Reading a Nanobody Interface Swap by Swap: Lecture Notes on a Tetratricopeptide Repeat Protein

The target is a tetratricopeptide repeat protein from Rhizobium, possibly one domain of a longer chain. The binder is a nanobody of 126 residues. Both chains are numbered sequentially as shown, not by an antibody scheme.

Target sequence: MPEPRRKWDAAIWLHASIGDAQREDGDLIGALESFQQAAASSDGYANSFVQLGIGTCLYDLGRQEESTDPLLRAYMGEGEEIFEESNPEYLDHLRERKLIG
Starting binder sequence: QVQLVESGGGLVQAGDSLRLSCAASGRTGSLRSVAWFRQAPGKEREFVAAILWRRGRTYYADSVRGRFTISKDNAKNTVNLRMNSLKSEDTAIYYCAARGGIFLPFIDEEFFYRYWGQGTQVTVSS

Folding the sequences together gives this model.
């Protein structure tokens, strides 16, 4: 089975996987659109990795103020560990705004 | 893009040790993890070990835990797999693989590894 073993809705997974690949290729605009489609699919807006995808794309596109809510949603859902191995600026963005400890 | 080149494979006796190396080059700043997978003749490719690119946390398949050690040389962008107490069942082509992305909890899923080396043969004779 080509789908991951985690319990993700297929629609969410398809869009999020595309976004992940687009981001890795440097296509931040396409990645953002794909993650937003994942968020609009089923329960995708509640998925912390989908929110992380949206937030990090917005941040890297220079839209830092817009990145705050999705980055915070990712943090509130999975804690600091979801930012492990990511650009430290994302978590620092939330700390500078006093939104997390 | 990222290029991976494995080295260090060979023919050894059961009980011997061997060290594999994986040199990463290109846009390595986007990487989140590097892993070793292996494929024995007639079998599916399986996860061996992984290391997080920046923080260095390690993960091992149960079949190799305690015998294999994965490590990263930060100065050389090289990931090493030290294999001790080798058994005939460790005979396989060993592949280095690397990934970026946001799906870190899936460290052992080959589907998420976008960059792959050509593989290096390890043969353990009894």
């Amino acid at each position: 089975m080509p789908e991951p073993r985690r319990k993700w809705d297929a629609a969410i997974w398809l869009h999020a996987s595309i976004g992940d690949a687009q981001r890795e290729d440097g296509d931040l605009i396409g990645a953002l659109e794909s993650f937003q489609q994942a968020a609009a699919s089923s329960d995708g807006y509640a998925n912390s990795f989908v929110q992380l995808g949206i937030g990090t794309c917005l941040y890297d596109l220079g839209r830092q103020e817009e990145s705050t809510d999705p980055l915070l949603r990712a943090y509130m859902g999975e804690g600091e560990e979801i930012f492990e191995e990511s650009n430290p600026e994302y978590l620092d963005h939330l700390r500078e705004r006093k939104l997390i400890g | 893009q990222v290029q991976l080149v494995e080295s260090g494979g060979g023919l050894v006796q059961a009980g011997d040790s061997l060290r594999l190396s994986c040199a990463a080059s290109g846009r390595t700043g986007s990487l989140r993890s590097v892993a070793w997978f292996r494929q024995a003749p007639g079998k599916e490719r399986e996860f061996v070990a992984a290391i997080l690119w920046r923080r260095g946390r390690t993960y091992y398949a149960d079949s190799v835990r305690g015998r294999f050690t994965i490590s990263k040389d930060n100065a050389k962008n090289t990931v090493n797999l030290r294999m001790n107490s080798l058994k005939s069942e460790d005979t396989a082509i060993y592949y280095c693989a690397a990934r970026g992305g946001i799906f870190l909890p899936f460290i052992d899923e080959e589907f998420f590894y976008r960059y792959w080396g050509q593989g290096t043969q390890v043969t353990v004779s009894s």

All structures here are computed, and every effect on binding is a model's judgement of a predicted interface, not a laboratory measurement.

The starting design is the first reference. In its predicted pose, CDR1 and CDR2 sit over the target's acidic loop: binder R32, L52, R54 and R55 touch target E85, and binder R57 forms a salt bridge with target E84. CDR3 covers the helices. There, binder I102, F103, P105, F106, F111 and F112 meet a largely nonpolar surface that includes target W8, W13, F35, F49 and L52. At the edge of CDR3, binder R114 pairs with target E24 and D25, and binder E109 pairs with target R5. Each trial below changes the current reference.

Trial 1. The swaps are R57D, F111V and R114K. In this variant, the predicted interaction with the target is weakened, so the reference stays. In the reference, R57 pairs with target E84, F111 lies against target W13, and R114 holds target E24 and D25. The model finds no dependable placement for the new side chains. One likely problem is D57, an acid introduced opposite the acid E84, but the three swaps cannot be separated.

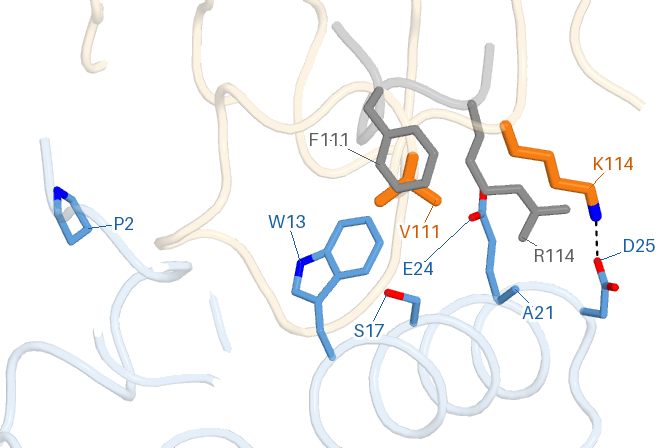
Close-up of R114K and F111V, with the old side chains in gray, the new ones in orange and target residues P2, W13, S17, A21, E24 and D25 in blue. The close-ups each come from a single predicted structure, whose polar contacts are dashed; a bond that most other predictions lack is treated as absent in the text.

Trial 2. The swaps are L104Y, F106L and E109S. If they are introduced, the predicted verdict for binding is impairment, and the reference is kept. Before the change, L104 rests on target E85, F106 covers target R6 and W13, and E109 pairs with target R5. The new pose is too uncertain to read contacts from. Serine carries no charge to offer R5, which may contribute, though any of the three could be responsible.

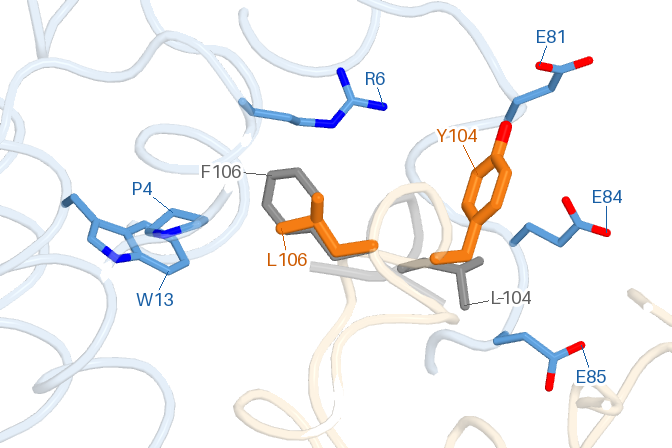
Close-up of F106L and L104Y, the variant laid onto the earlier design's pose, with target residues P4, R6, W13, E81, E84 and E85.

Trial 3. The swaps are G56P, F106Y and Y115F. Change: all three together. Predicted effect on the binder's hold on the target: looser. The reference does not move. G56 has no steady partner, Y115 only grazes target E24, and F106 covers target R6 and W13. With the variant's placement unsettled, the contacts do not explain the result. F106Y keeps the ring and adds a polar group, but its share of the loss is unknown.

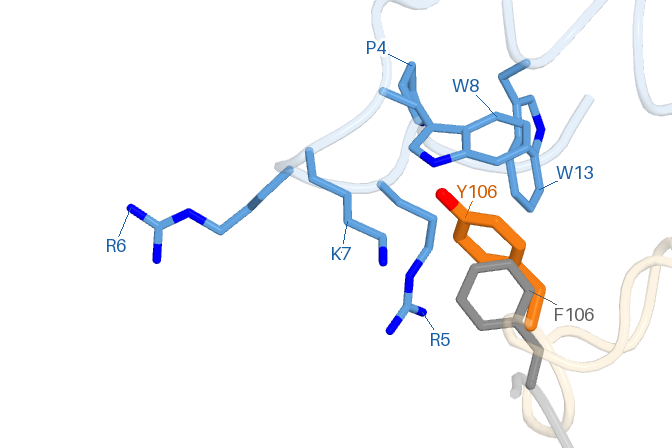
Close-up of F106Y, with target residues P4, R5, R6, K7, W8 and W13.

Trial 4. The swaps are R54L, R57Y and R114Y. With them, the predicted hold of the binder on the target loosens, and the reference remains. R54 makes a backbone hydrogen bond to target E85 and also lies against it, R57 pairs with target E84, and R114 pairs with target E24 and D25. The variant gives no reliable pose. All three swaps remove positive charge from an acidic surface, a plausible shared cause.

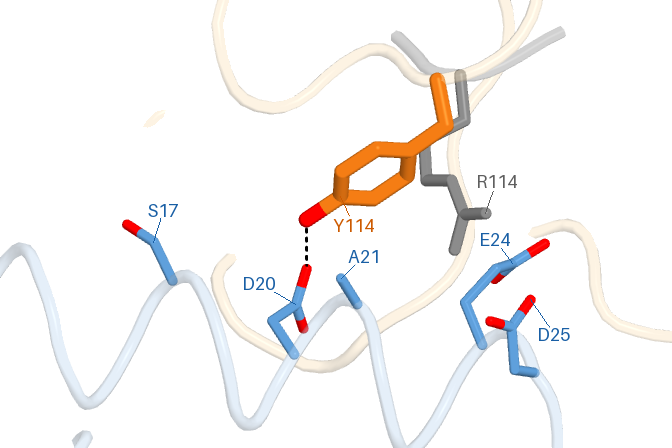
Close-up of R114Y, with target residues S17, D20, A21, E24 and D25.

Trial 5. The swaps are R55Y, G101Y and F106M. Following them, predicted binding to the target is greatly reduced, and the reference holds. R55 lies along target E84 and E85, G101 lightly touches target D20 and E24, and F106 sits on target R6 and W13. The model cannot place the new residues with confidence. G101Y puts a large ring where there was no side chain, so crowding is possible, but the trial does not isolate it.

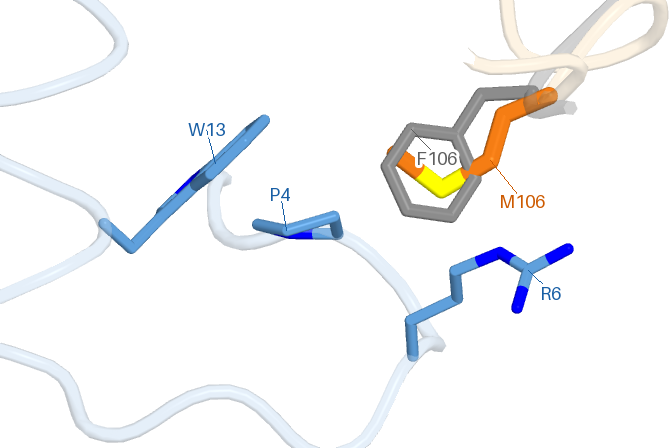
Close-up of F106M, the variant laid onto the earlier design's pose, with target residues P4, R6 and W13.

Trial 6. The swaps are I102L, F103L and I107V. Binding-wise, the variant is predicted to be improved, and all three swaps are carried into the new reference. L102 keeps its backbone hydrogen bond to target D20 but trades target F35 and L52 for R23 and T56. L103 keeps target W8, A16 and D20 and leaves F49. Position 107 has no steady contact before or after. Elsewhere, R57 adds a salt bridge with target E81, R99 pairs with target D20, and Y59 reaches target P2, while F106 leaves target R6. Perhaps the smaller side chain at 103 lets the loop settle where these charges can pair.

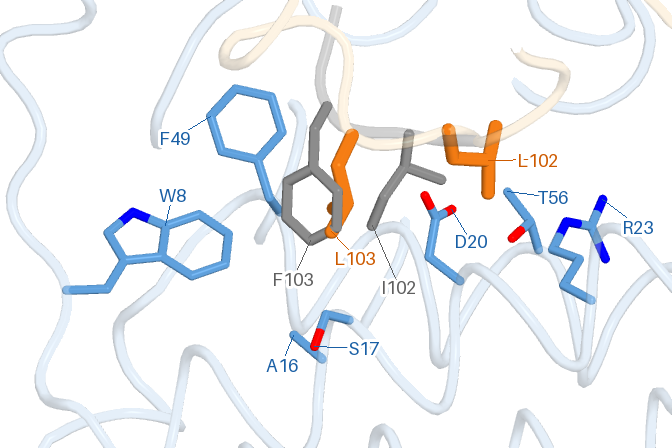
Close-up of F103L and I102L, with target residues W8, A16, S17, D20, R23, F49 and T56.

Trial 7. The swaps are G56E, F111Y and F112Y. In this variant, the predicted interaction with the target is greatly weakened, and the reference stays. G56 lies at the fringe of target E85, F111 makes slight contact with target W13 and S17, and F112 sits firmly on both. No trustworthy pose emerges for the variant. E56 would bring a negative charge towards E85, so repulsion is a reasonable suspicion, though the two tyrosines arrive with it.

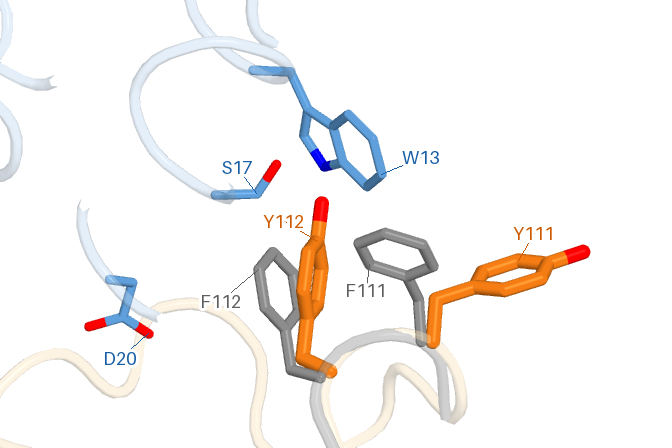
Close-up of F112Y and F111Y, the variant laid onto the earlier design's pose, with target residues W13, S17 and D20.

Trial 8. The single swap is R114Y, now on its own. If it is introduced, the predicted verdict for binding is impairment, and R114 is retained. The arginine lies on target E24 and forms salt bridges with E24 and D25. The tyrosine still touches E24 and gains a hydrogen bond to target D20, but both salt bridges disappear, and L103 loses target W8. The lost charge pairing probably outweighs the new hydrogen bond.

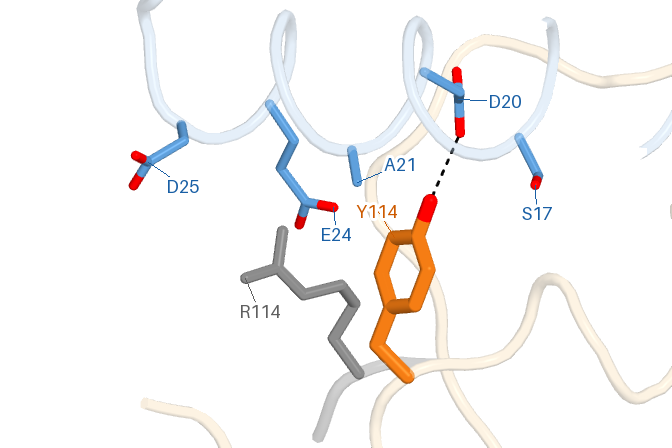
Close-up of R114Y, with target residues S17, D20, A21, E24 and D25.

Trial 9. The swap is R114S. Change: arginine to serine at the same position. Predicted effect on the binder's hold on the target: looser. The reference is unchanged. S114 makes a hydrogen bond to target E24 but no salt bridge with E24 or D25. Nearby, L103 exchanges target W8 for F35, and L104 leaves target E85. As with tyrosine, an uncharged side chain seems a poor substitute between two acids.

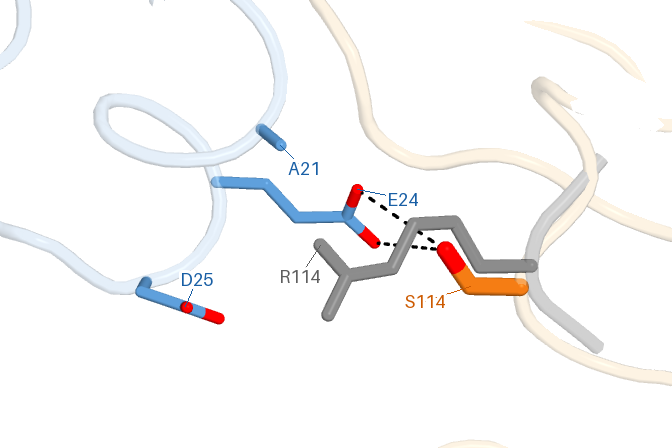
Close-up of R114S, with target residues A21, E24 and D25.

Trial 10. The swap is F112V. With it, the predicted hold of the binder on the target is about the same, and F112 is kept. The phenylalanine rests on target W13 and S17, whereas the valine has no steady contact. Such a loss might be expected to cost something, and the contacts do not show why it does not. Perhaps this ring adds little at the edge of the interface.

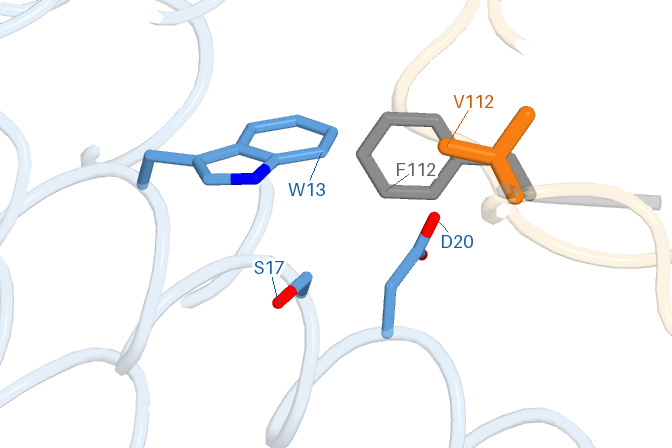
Close-up of F112V, with target residues W13, S17 and D20.

Trial 11. The swaps are R99S, G101A and L103W. Following them, predicted binding to the target is reduced, and none is adopted. S99 loses the salt bridge with target D20. A101 touches D20 but gives up the backbone hydrogen bond that G101 makes to target E24. W103 sits on target F49 instead of W8, A16 and D20, and F112 loses target S17. The bulk of tryptophan may fit poorly where leucine sat, but the trial does not assign blame.

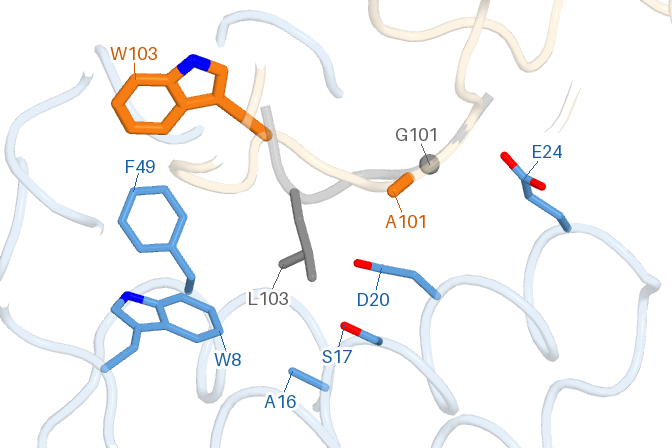
Close-up of L103W and G101A, with target residues W8, A16, S17, D20, E24 and F49.

Trial 12. The swap is R57Y. Binding-wise, the variant is predicted to be impaired, and R57 stays in the reference. The arginine forms salt bridges with target E81 and E84, while the tyrosine merely lies against E84. Y59 also loses target P2, and R114 loses its packing on target E24. The simplest inference is that a neutral ring cannot replace a positive charge shared between two glutamates.

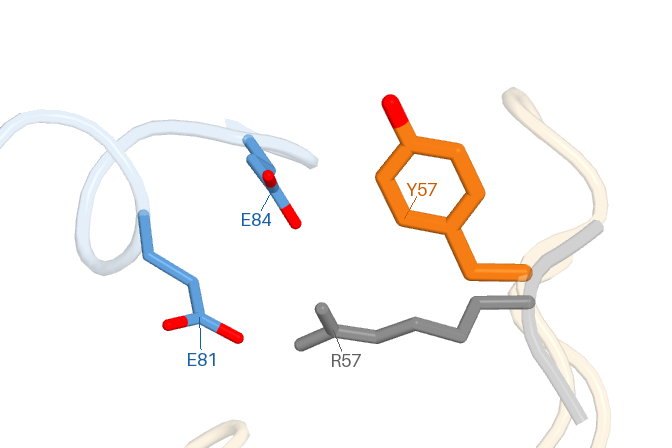
Close-up of R57Y, with target residues E81 and E84.

Trial 13. The swaps are L104Y, F106G and Y115D. In this variant, the predicted interaction with the target is greatly weakened, and the reference stands. L104 rests on target E85, F106 covers target W8 and W13, and Y115 brushes target E24. The new arrangement cannot be placed reliably. F106G removes a whole aromatic side chain from a tryptophan-rich patch, a likely but unproven contributor.

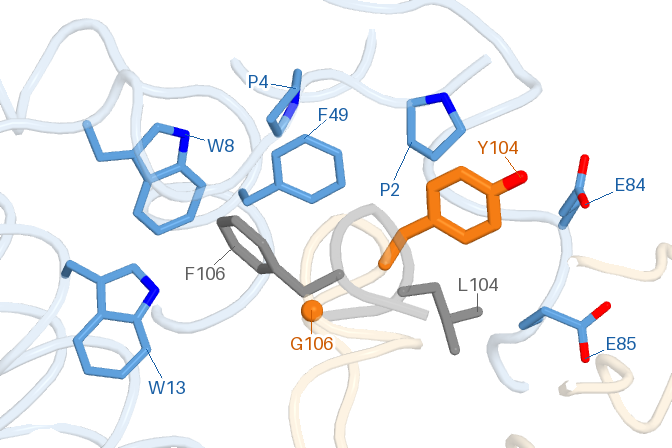
Close-up of L104Y and F106G, with target residues P2, P4, W8, W13, F49, E84 and E85.

Trial 14. The swap is G100F. If it is introduced, the predicted verdict for binding is impairment, and the glycine remains. G100 makes a backbone hydrogen bond to target E24. F100 lies against E24 without that bond, while Y59 loses target P2 and L104 loses target E85. A bulky nonpolar ring is probably a poor match for an acid.

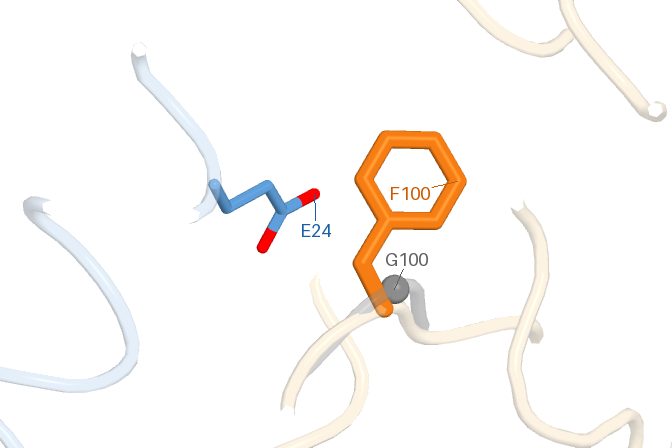
Close-up of G100F, with target residue E24.

Trial 15. The swap is R55S. Change: a long, charged side chain to a short, polar one. Predicted effect on the binder's hold on the target: tighter. S55 joins the reference. It keeps the contact with target E84 and the backbone hydrogen bond to target E85, and adds a further hydrogen bond to E85. W53 gains a backbone hydrogen bond to E85, L102 touches E85, and L104 touches E84. The smaller residue may leave room for these neighbours.

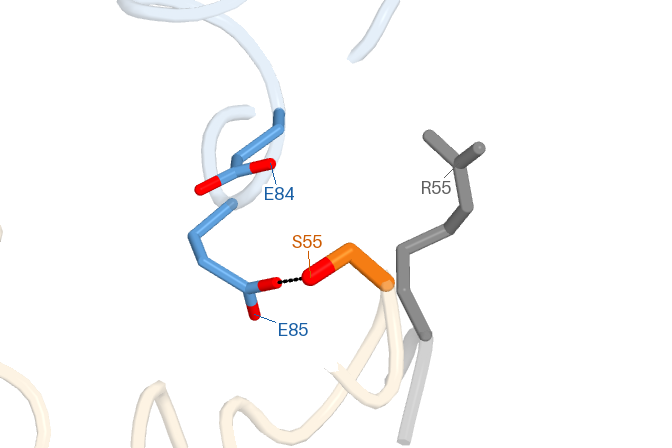
Close-up of R55S, with target residues E84 and E85.

Trial 16. The swap is S55K. With it, the predicted hold of the binder on the target loosens, and S55 is kept. K55 touches target E84 and E85 and preserves the backbone hydrogen bond to E85, but the extra hydrogen bond goes. L102 leaves E85, L104 leaves E84, and P105 leaves target P4. Despite the acids nearby, a long basic side chain seems to crowd this spot.

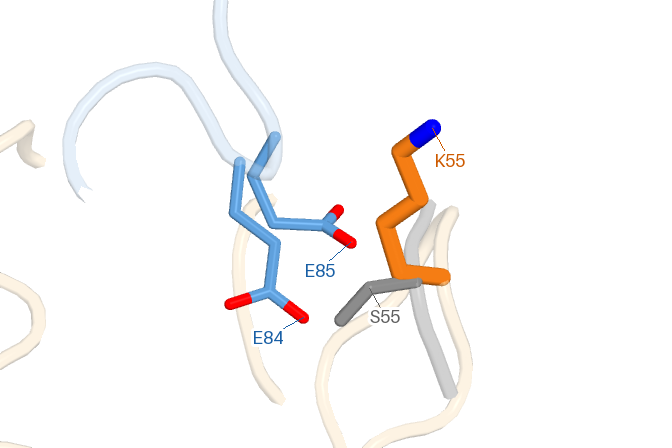
Close-up of S55K, with target residues E84 and E85.

Trial 17. The swaps are L31I, P105I and D108G. Following them, predicted binding to the target is greatly enhanced, and all three enter the reference. I105 keeps target P4, W8 and F49 and adds P2. G108 gives up the salt bridge with target R5 and nearly all contact with M1 and P2. Position 31 has no steady contact either way. L102 gains target T56, F106 gains P4 and V107 gains P2, while R99 loses its salt bridge with target D20, L102 leaves E85 and E109 leaves R5. Added nonpolar contact around I105 may outweigh the lost charge pairs, but no single swap can take the credit.

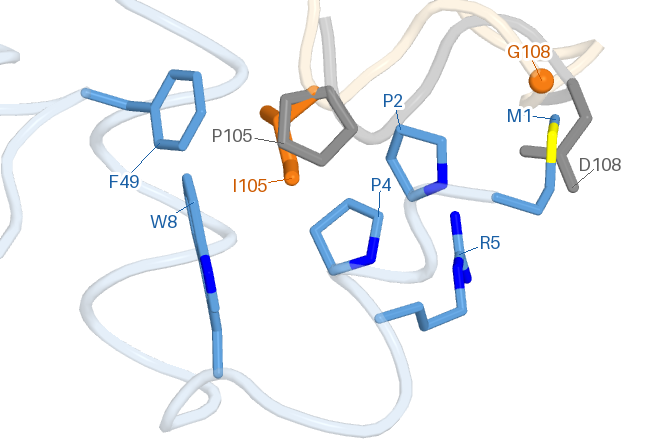
Close-up of P105I and D108G, with target residues M1, P2, P4, R5, W8 and F49.

The last reference is the overall best, predicted to bind far better than the starting design. It carries L31I, R55S, I102L, F103L, P105I, I107V and D108G.

Final binder sequence: QVQLVESGGGLVQAGDSLRLSCAASGRTGSIRSVAWFRQAPGKEREFVAAILWRSGRTYYADSVRGRFTISKDNAKNTVNLRMNSLKSEDTAIYYCAARGGLLLIFVGEEFFYRYWGQGTQVTVSS

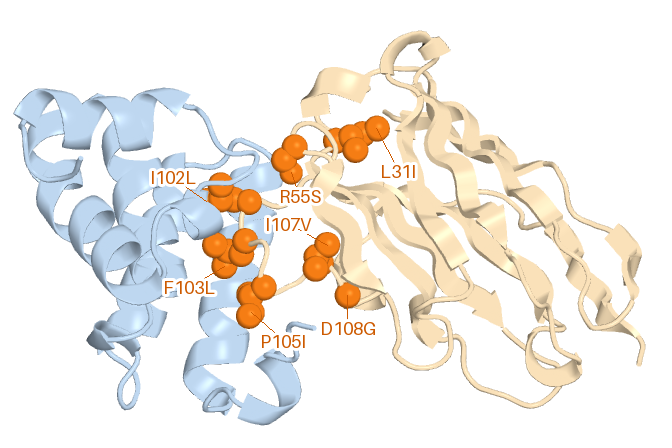
The whole final complex, with the target in pale blue, the binder in pale orange and the side chains that differ from the start as orange spheres.

What does this target want from a binder? The predictions favor positive charge at two places. R57 faces target E81 and E84, and R114 faces target E24 and D25. Tyrosine alone at either position, or serine alone at 114, is predicted to weaken binding. Acids aimed at these glutamates are best avoided, although the swaps that introduced them always came in groups. Charge is not a universal answer, because position 55, beside target E84 and E85, favors a small, polar serine over arginine or lysine. Position 100 favors glycine, whose backbone bonds to target E24, over phenylalanine.

The centre of CDR3 wants nonpolar side chains: leucine at 102 and 103 towards the helices, and isoleucine at 105 among target P2, P4, W8 and F49. These preferences rest on grouped swaps, so they are less certain. F106 is worth keeping, since every replacement tried sits in a weakened variant, but never alone. Position 112 looks more forgiving, as valine is predicted to do about as well as phenylalanine.